# Mutational analysis of a nanobody designed against a Halapricum protein

The target is a twin-arginine translocation signal domain-containing protein from Halapricum.

Target sequence: MRRRRFLTGAATGAVVGTAGCIGGEVILTKDEMVPVPPEDGRIFELPSDGDEIEYIARDDRPFSVYVFGSDSALEAYKMYIDEDEETPDDRPSGVDSLSKRTVMLRGSPDELHEASTENKGREPLNVDGTGYLVLDNSNYESDPSANDERLTVQLTLKVVSSTLPI

Starting nanobody, numbered sequentially along the chain: QVQLQESGGGLVQPGGSLRLSCAASGGLRFSRRASWVRQAPGEGREWVSSIYWRSGRTFYADSVKGRFTIARDNVKNTLYLLMDSLKSDDTAVYYCAKIEVGYYDGPDIHWGQGTQVTVSS

Here is the predicted structure of the unmutated complex.
């Protein structure tokens, strides 16, 4: 069984929250291009000790981002989009403030479609235990015709652990 | 230890047709989503087509729409790709894959061994 990894600081560089202005430590960082085929989703596990989240997700095509706050919500999502025989009737909508459809940043077909945390800043993650960020290119809650092409999403994601005494 | 085995590749003239098969065995059964992916010499892998095993819904890359047909046979535990109106640009090694929705960094993908398709006069 794993001991508290954040307390030991075993990884070089990636685990240390150096700025320390507010006592937070960045415990997850992603800055990558993420392929998402049609009718698919890509899932990022959010550390269970994360307190704040910041993300920006962009592509030339519209898509959705969900943050699910439980394993059962994520499993329901997977079952729905994989057309599993045991798919539950109810579909979790995700955390309201963090789950959203992209908006077009500009008017032409060459404009980017973006979803992000409020003002591209940090927001409370407010999830008990492990959360999940999903880059969704399926018809989970959107018009099927809107997600018929492959995405390559530019994702910037950070999760911060608070060191507050409570 | 081969769990996915492709067959049906070969040399064909432009405009010709081929039927690829991918048999699953060794305890592996097709379920959820199954796909064909191809790789031309000196290029990265390119998604070609997918099928949902239960519903039979199909999806195609733009480069093959109208020419290729993906199909499944649950009794034979076999995935198919019917390729018509073949062009030189279709020359590649074709792989079948059992791909699931999963963690970006992590999900196991079951890949076949690949079968060569060559379109030339």

All structures and binding outcomes described here are computed predictions, and none has been measured.

## Round 1: positions 57 and 101

Alanine in place of Arg57 in CDR2, together with proline in place of Val101 in CDR3, ranks worse than the starting design. Arg57 originally forms salt bridges with target Glu39 and Glu83, while Val101 rests against target Asp40, Lys78, Ile81 and Asp82. The variant yields no reliable binding pose. Lost charge pairing and a more constrained CDR3 are both plausible causes, and the starting design remains the incumbent.

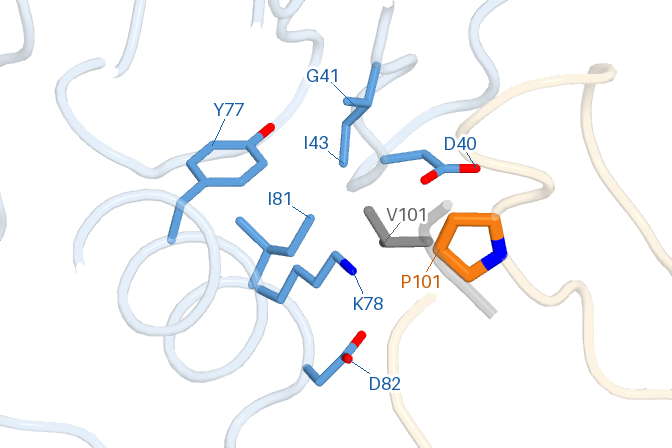
Proline (orange) in place of Val101 (gray), with target residues in blue, including Asp40, Lys78, Ile81 and Asp82. Only one of the repeated predictions is pictured each time, with dashes for its possible hydrogen bonds; some don't hold up in repeat predictions, and the text doesn't count them.

## Round 2: positions 55 and 105

With histidine in place of Ser55 in CDR2 and alanine in place of Asp105 in CDR3, the nanobody underperforms in silico. In the incumbent, Ser55 hydrogen-bonds to target Glu83 and Asp105 has no consistent partner. The variant cannot be placed on the target with confidence. A bulky ring may fit poorly where a small hydroxyl serves, but neither mutation is tested alone, and both are dropped.

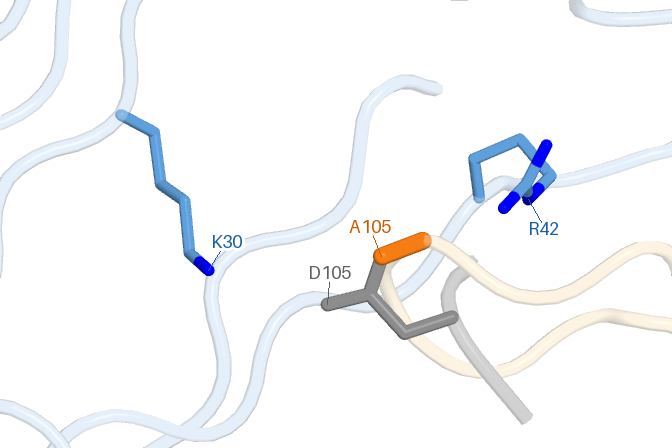
Alanine in place of Asp105, shown with target Lys30 and Arg42.

## Round 3: positions 55 and 108

Arginine in place of Ser55 and asparagine in place of Asp108 in CDR3 decrease predicted affinity. Asp108 makes no persistent contact at this stage, whereas Ser55 supplies the hydrogen bond to target Glu83. Arginine might seem a natural partner for that glutamate, yet no dependable pose emerges. Its length may outweigh its favorable charge, although the change at position 108 could also contribute. The incumbent stands.

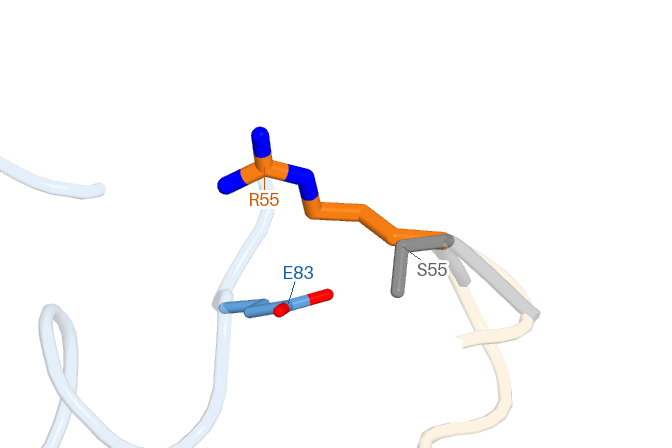
Arginine in place of Ser55 beside target Glu83, with the variant superimposed on the earlier design's pose.

## Round 4: position 52

Leucine in place of Tyr52 in CDR2 ranks better than the incumbent. The tyrosine hydrogen-bonds to the backbone of target Glu39 and Ile81 and lies against Glu39, Asp82 and Glu83. Leucine keeps only the contact with Glu83, but binder Arg32 in CDR1 gains a salt bridge with target Glu75 and packing against Asp84. The smaller side chain may let CDR1 settle more closely on this acidic surface. Leu52 is carried forward.

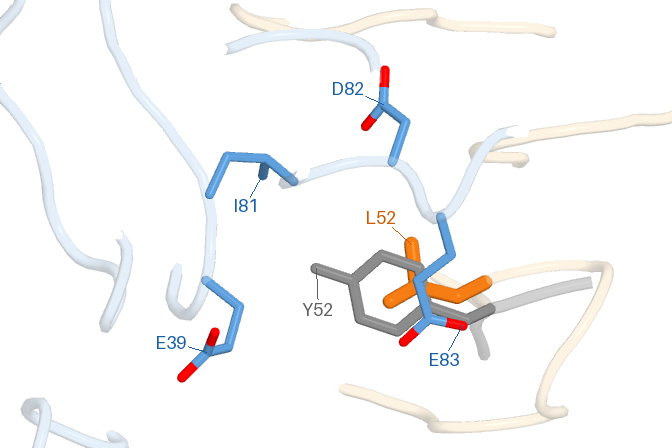
Leucine in place of Tyr52, with target Glu39, Ile81, Asp82 and Glu83.

## Round 5: positions 99 and 106

Glycine in place of Ile99 and serine in place of Gly106, both in CDR3, increase predicted affinity. Ile99 only grazes target Asp82, and neither Gly106 nor the new residues hold a steady contact. Binder Val101 also loses its packing against Asp82. The contacts do not explain the gain, which might reflect altered loop shape or flexibility. Both mutations enter the incumbent.

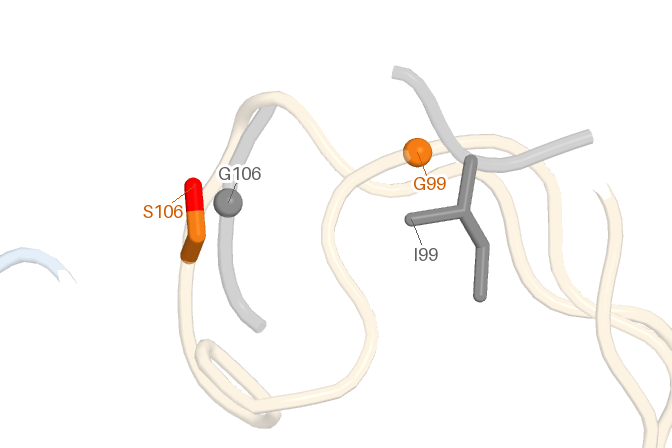
Glycine in place of Ile99 and serine in place of Gly106, with no target residue near enough to be drawn.

## Round 6: position 102

Glutamate in place of Gly102 in CDR3 ranks far worse. The glycine backbone hydrogen-bonds to target Arg42, whereas the glutamate backbone pairs with that of Ile43 on the same target strand. This exchange alone hardly accounts for so large a drop. The loop may need glycine's conformational freedom, or an added negative charge may be unwelcome against an acidic target. Gly102 stays.

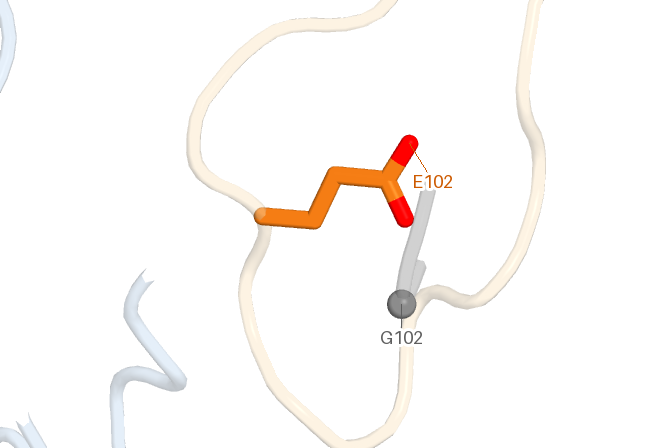
Glutamate in place of Gly102, with the old binder superimposed on the new pose and no target residue near enough to be drawn.

## Round 7: position 32

With glycine in place of Arg32 in CDR1, predicted affinity decreases sharply. Arg32 forms salt bridges with target Glu75 and Asp84 and packs against Met79, Asp82 and Asp84, while glycine merely brushes Asp82, Glu83 and Asp84.

The effects spread across the interface. Binder Arg33 loses its hydrogen bond to the target Ile81 backbone, binder Arg54 leaves target Glu85, and binder Glu100 loses its salt bridge with target Lys78 and sits near the like-charged Asp40. Arg32 thus appears to anchor the wider pose, and it is retained.

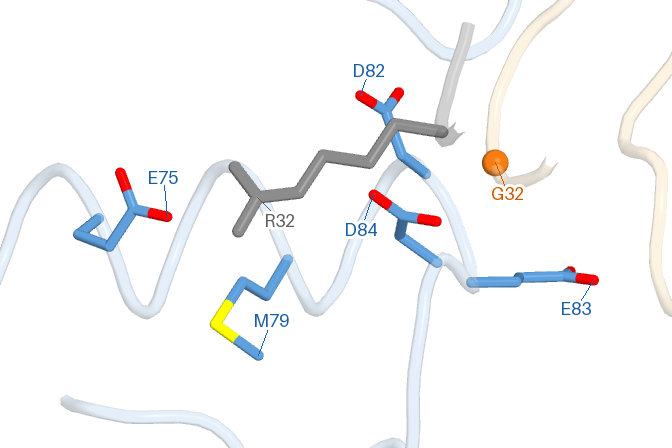
Glycine in place of Arg32, with target Glu75, Met79, Asp82, Glu83 and Asp84.

## Round 8: positions 33 and 59

Lysine in place of Arg33 in CDR1, combined with leucine in place of Phe59 in CDR2, underperforms by a wide margin in silico. Lysine preserves the salt bridges with target Asp40 and Asp82 and the hydrogen bond to the Glu39 backbone, but loses the bond to the Ile81 backbone. Leucine, like phenylalanine, rests on target Pro38 and Glu39.

Elsewhere, the salt bridges from binder Arg57 to target Glu83 and from binder Glu100 to target Lys78 disappear, and Glu100 lies near target Asp40 and Asp82. Arginine's branched guanidinium group may link the target segments in a way lysine cannot, though the paired mutations leave this unproven. Neither is kept.

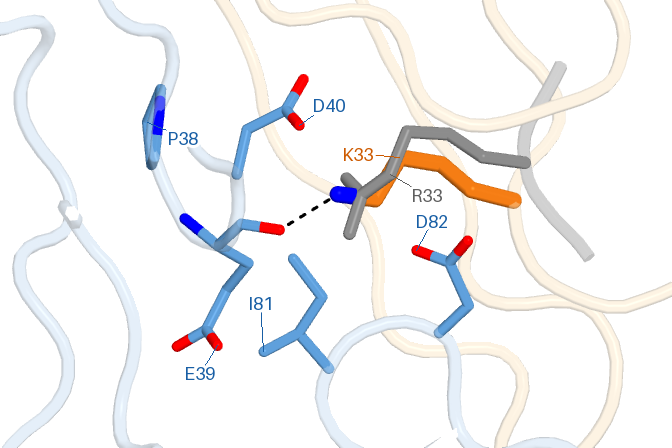
Lysine in place of Arg33, with target Pro38, Glu39, Asp40, Ile81 and Asp82.

## Round 9: position 57

A variant with glycine in place of Arg57 ranks worse. The salt bridge with target Glu83 is lost, and glycine offers no stable contact in return. Binder Arg32 gains a salt bridge with target Asp82, which apparently does not compensate. The result suggests that a long, positive side chain suits this position beside the acidic target loop, and Arg57 remains.

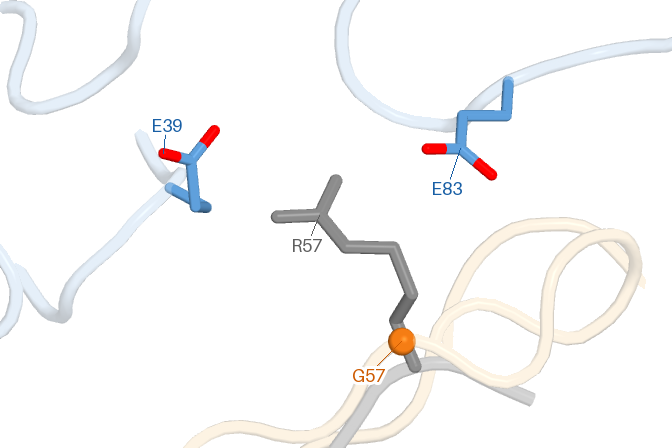
Glycine in place of Arg57, with target Glu39 and Glu83.

## Round 10: positions 52 and 55

Tyrosine in place of Leu52 and arginine in place of Ser55 greatly decrease predicted affinity. Both incumbent residues engage target Glu83, leucine by packing and serine by a hydrogen bond. No trustworthy pose is obtained for the variant. Crowding by the larger side chains is a reasonable inference, consistent with rounds 3 and 4, and the incumbent is unchanged.

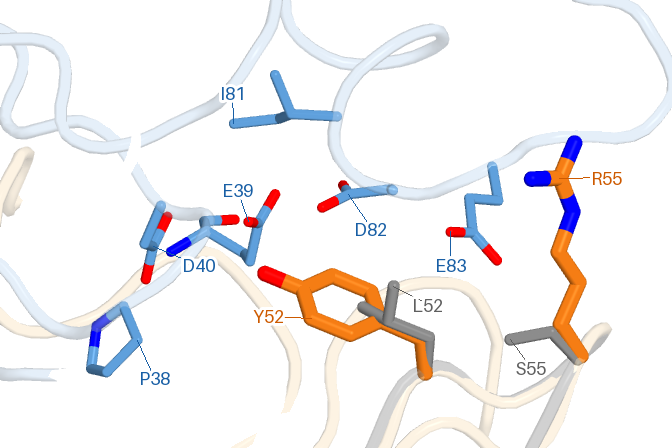
Arginine in place of Ser55 and tyrosine in place of Leu52, superimposed on the earlier design's pose, with target residues including Glu39, Asp82 and Glu83.

## Round 11: positions 59 and 100

The design with isoleucine in place of Phe59 and serine in place of Glu100 in CDR3 outperforms the incumbent in silico. Isoleucine maintains the packing against target Pro38 and Glu39, so that contact does not require an aromatic ring. Position 100 gives up its packing and salt bridge with target Lys78 for hydrogen bonds to Asp40 and the Gly41 backbone. A neutral donor probably suits this acidic neighborhood better than a carboxylate, although the contributions of the mutations cannot be separated. Both are carried forward.

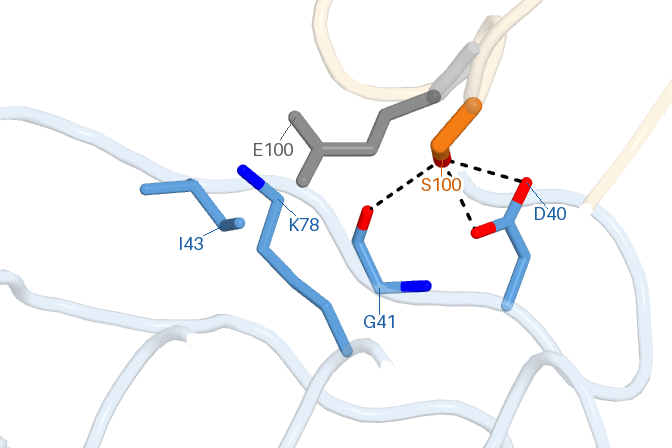
Serine in place of Glu100, with target Asp40, Gly41, Ile43 and Lys78.

## Round 12: positions 100 and 103

With histidine in place of Ser100 and serine in place of Tyr103, both in CDR3, predicted affinity increases. Where Ser100 bonds to target Asp40 and Gly41, histidine hydrogen-bonds to Asp40 and Asp82 and packs against Lys78 and Ile81, spanning the target's strand and helix. Position 103 trades packing on target Arg42 and Ile43 for a hydrogen bond to the Ile43 backbone.

The backbone of binder Gly102 also switches from target Arg42 to Asp40, and binder Arg54 gains contact with target Asp84. Either mutation could drive the improvement, and both join the incumbent.

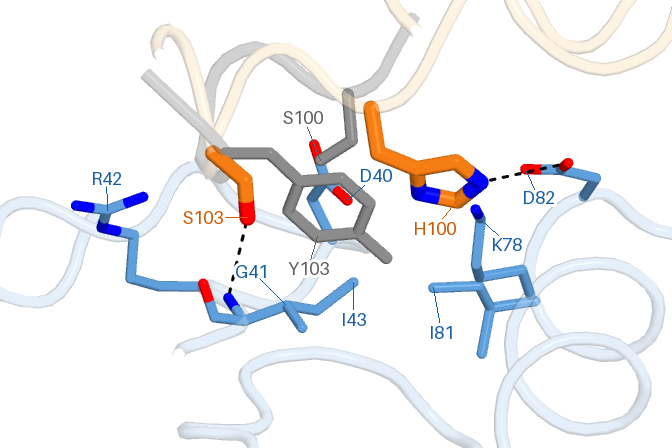
Histidine in place of Ser100 and serine in place of Tyr103, with target residues including Asp40, Ile43, Lys78 and Asp82.

## Round 13: positions 57 and 100

Asparagine in place of both Arg57 and His100 ranks worse. Arg57 now forms salt bridges with target Glu39 and Glu83, which the shorter, neutral Asn57 scarcely reaches. Asn100 keeps the hydrogen bond to target Asp40 but lacks histidine's contacts with Lys78, Ile81 and Asp82. Each position stops bridging separate parts of the target, which may explain the decline. The variant is discarded.

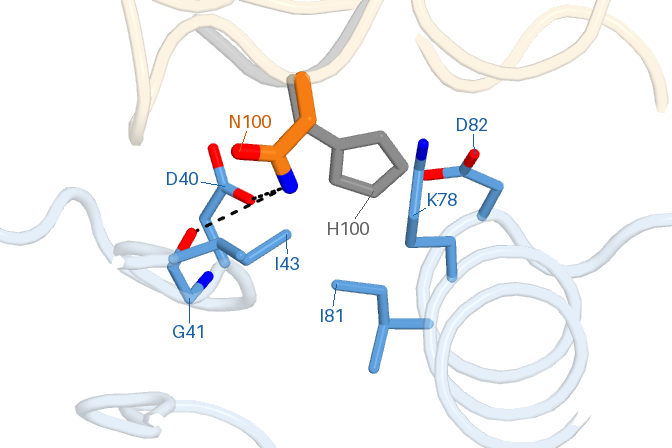
Asparagine in place of His100, with target residues including Asp40, Lys78, Ile81 and Asp82.

## Round 14: positions 32 and 100

Leucine in place of Arg32, paired with alanine in place of His100, underperforms severely in silico. Leucine still lies against target Asp82 and Asp84, but it cannot form arginine's salt bridges with Glu75 and Asp82, and it loses Met79. Alanine retains none of histidine's contacts.

Binder Arg54 and Ser55 also lose their packing on target Asp84 and Glu83, respectively, and binder Ser103 loses its bond to target Ile43. Nonpolar side chains seem poor substitutes in this polar network, and neither is adopted.

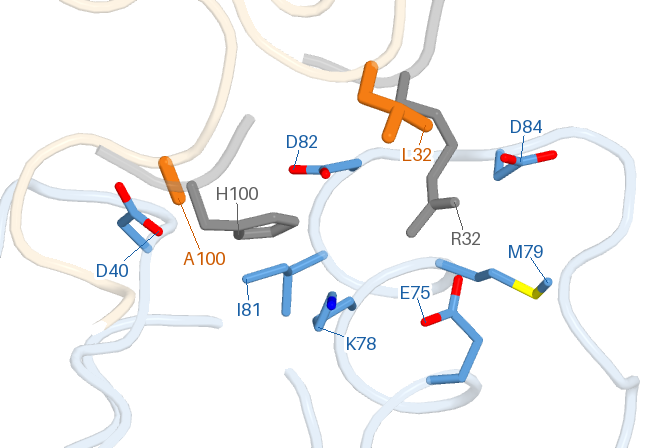
Leucine in place of Arg32 and alanine in place of His100, with target residues including Asp40, Glu75, Asp82 and Asp84.

## Round 15: position 100

Glutamate in place of His100 decreases predicted affinity. It forms a salt bridge with target Lys78, but forfeits the hydrogen bonds to Asp40 and Asp82 and brings negative charge close to Glu75 and Asp82. Binder Val101 gains packing against target Asp40, Tyr77 and Lys78. However, binder Arg33 and Ser103 lose their bonds to the target backbone at Ile81 and Ile43, and binder Asp108 loses its own salt bridge with Lys78.

This single mutation shows that histidine is preferred over glutamate here, probably because the surrounding acids outweigh the lysine. His100 stays.

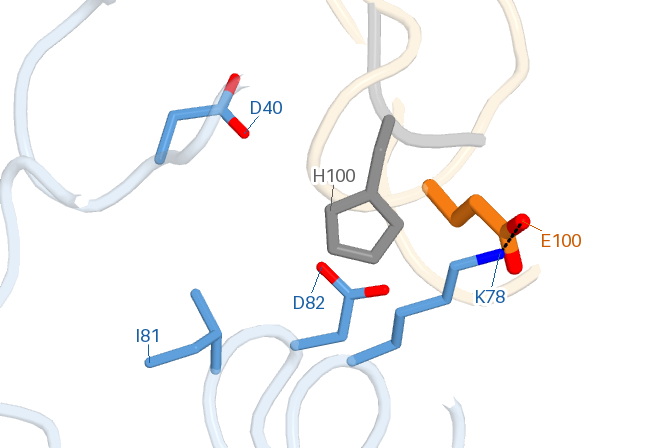
Glutamate in place of His100, with target Asp40, Lys78, Ile81 and Asp82.

## Round 16: positions 101 and 105

A design with arginine in place of Val101 and glutamine in place of Asp105 ranks far worse. Valine by now makes only glancing contact with target Asp40, and arginine does no more despite its charge. Glutamine loses the salt bridge that Asp105 has come to form with target Arg42. The backbone of binder Ser55 gains a hydrogen bond to target Glu83, but binder Arg32 loses its salt bridges with target Glu75 and Asp82, and binder Arg33 its packing on target Asp40. The CDR3 changes may therefore unsettle CDR1 as well. Both are rejected.

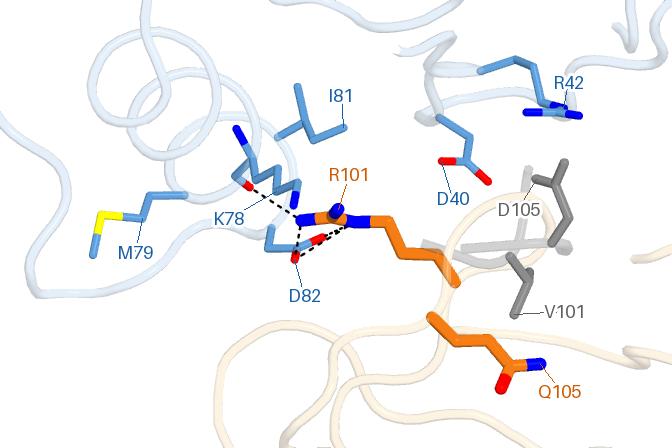
Arginine in place of Val101 and glutamine in place of Asp105, with target residues including Asp40, Arg42, Lys78 and Asp82.

## Final design and target preferences

The best design is the incumbent from round 12, which ranks far better than the start and has a confidently predicted interface. It carries Leu52, Ile59, Gly99, His100, Ser103 and Ser106.

Final sequence: QVQLQESGGGLVQPGGSLRLSCAASGGLRFSRRASWVRQAPGEGREWVSSILWRSGRTIYADSVKGRFTIARDNVKNTLYLLMDSLKSDDTAVYYCAKGHVGSYDSPDIHWGQGTQVTVSS

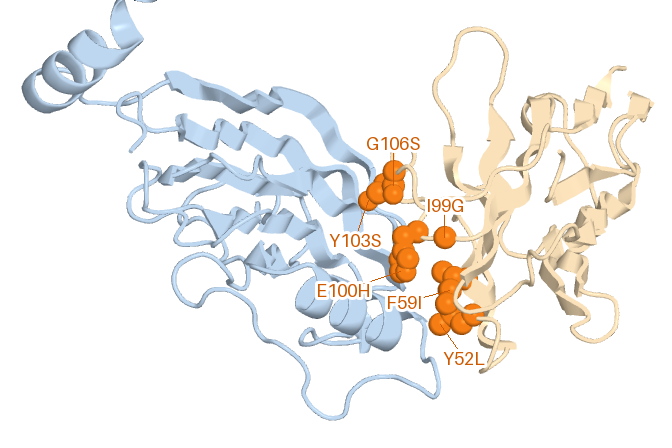
The whole final complex, with the target in pale blue, the binder in pale orange and the side chains that differ from the start as orange spheres.

The predictions favor precisely placed arginines against this largely acidic site. Binder Arg32 pairs with Glu75 and Asp82 on the target helix, Arg33 ties target Asp82 to the backbone of Glu39 and Ile81, and Arg57 spans target Glu39 and Glu83. Around them, the favored CDR2 has compact side chains: leucine at 52 and serine at 55 beside target Glu83, and a hydrophobic residue at 59, which joins framework Trp47 on target Pro38.

In CDR3, the predictions favor histidine at 100, able to reach both target Asp40 and Asp82, and glycine at 102, with Ser103 bonding to the target strand. Binder Asp105 and Asp108 meet the site's basic residues, Arg42 and Lys78.

The predictions disfavor replacing the anchoring arginines and placing glutamate at 100 or 102. Bulky residues at 55 and proline or arginine at 101 also fare poorly, though only ever alongside another mutation. Positive charge appears to help where its geometry fits, and adding it elsewhere brings no predicted benefit in these rounds.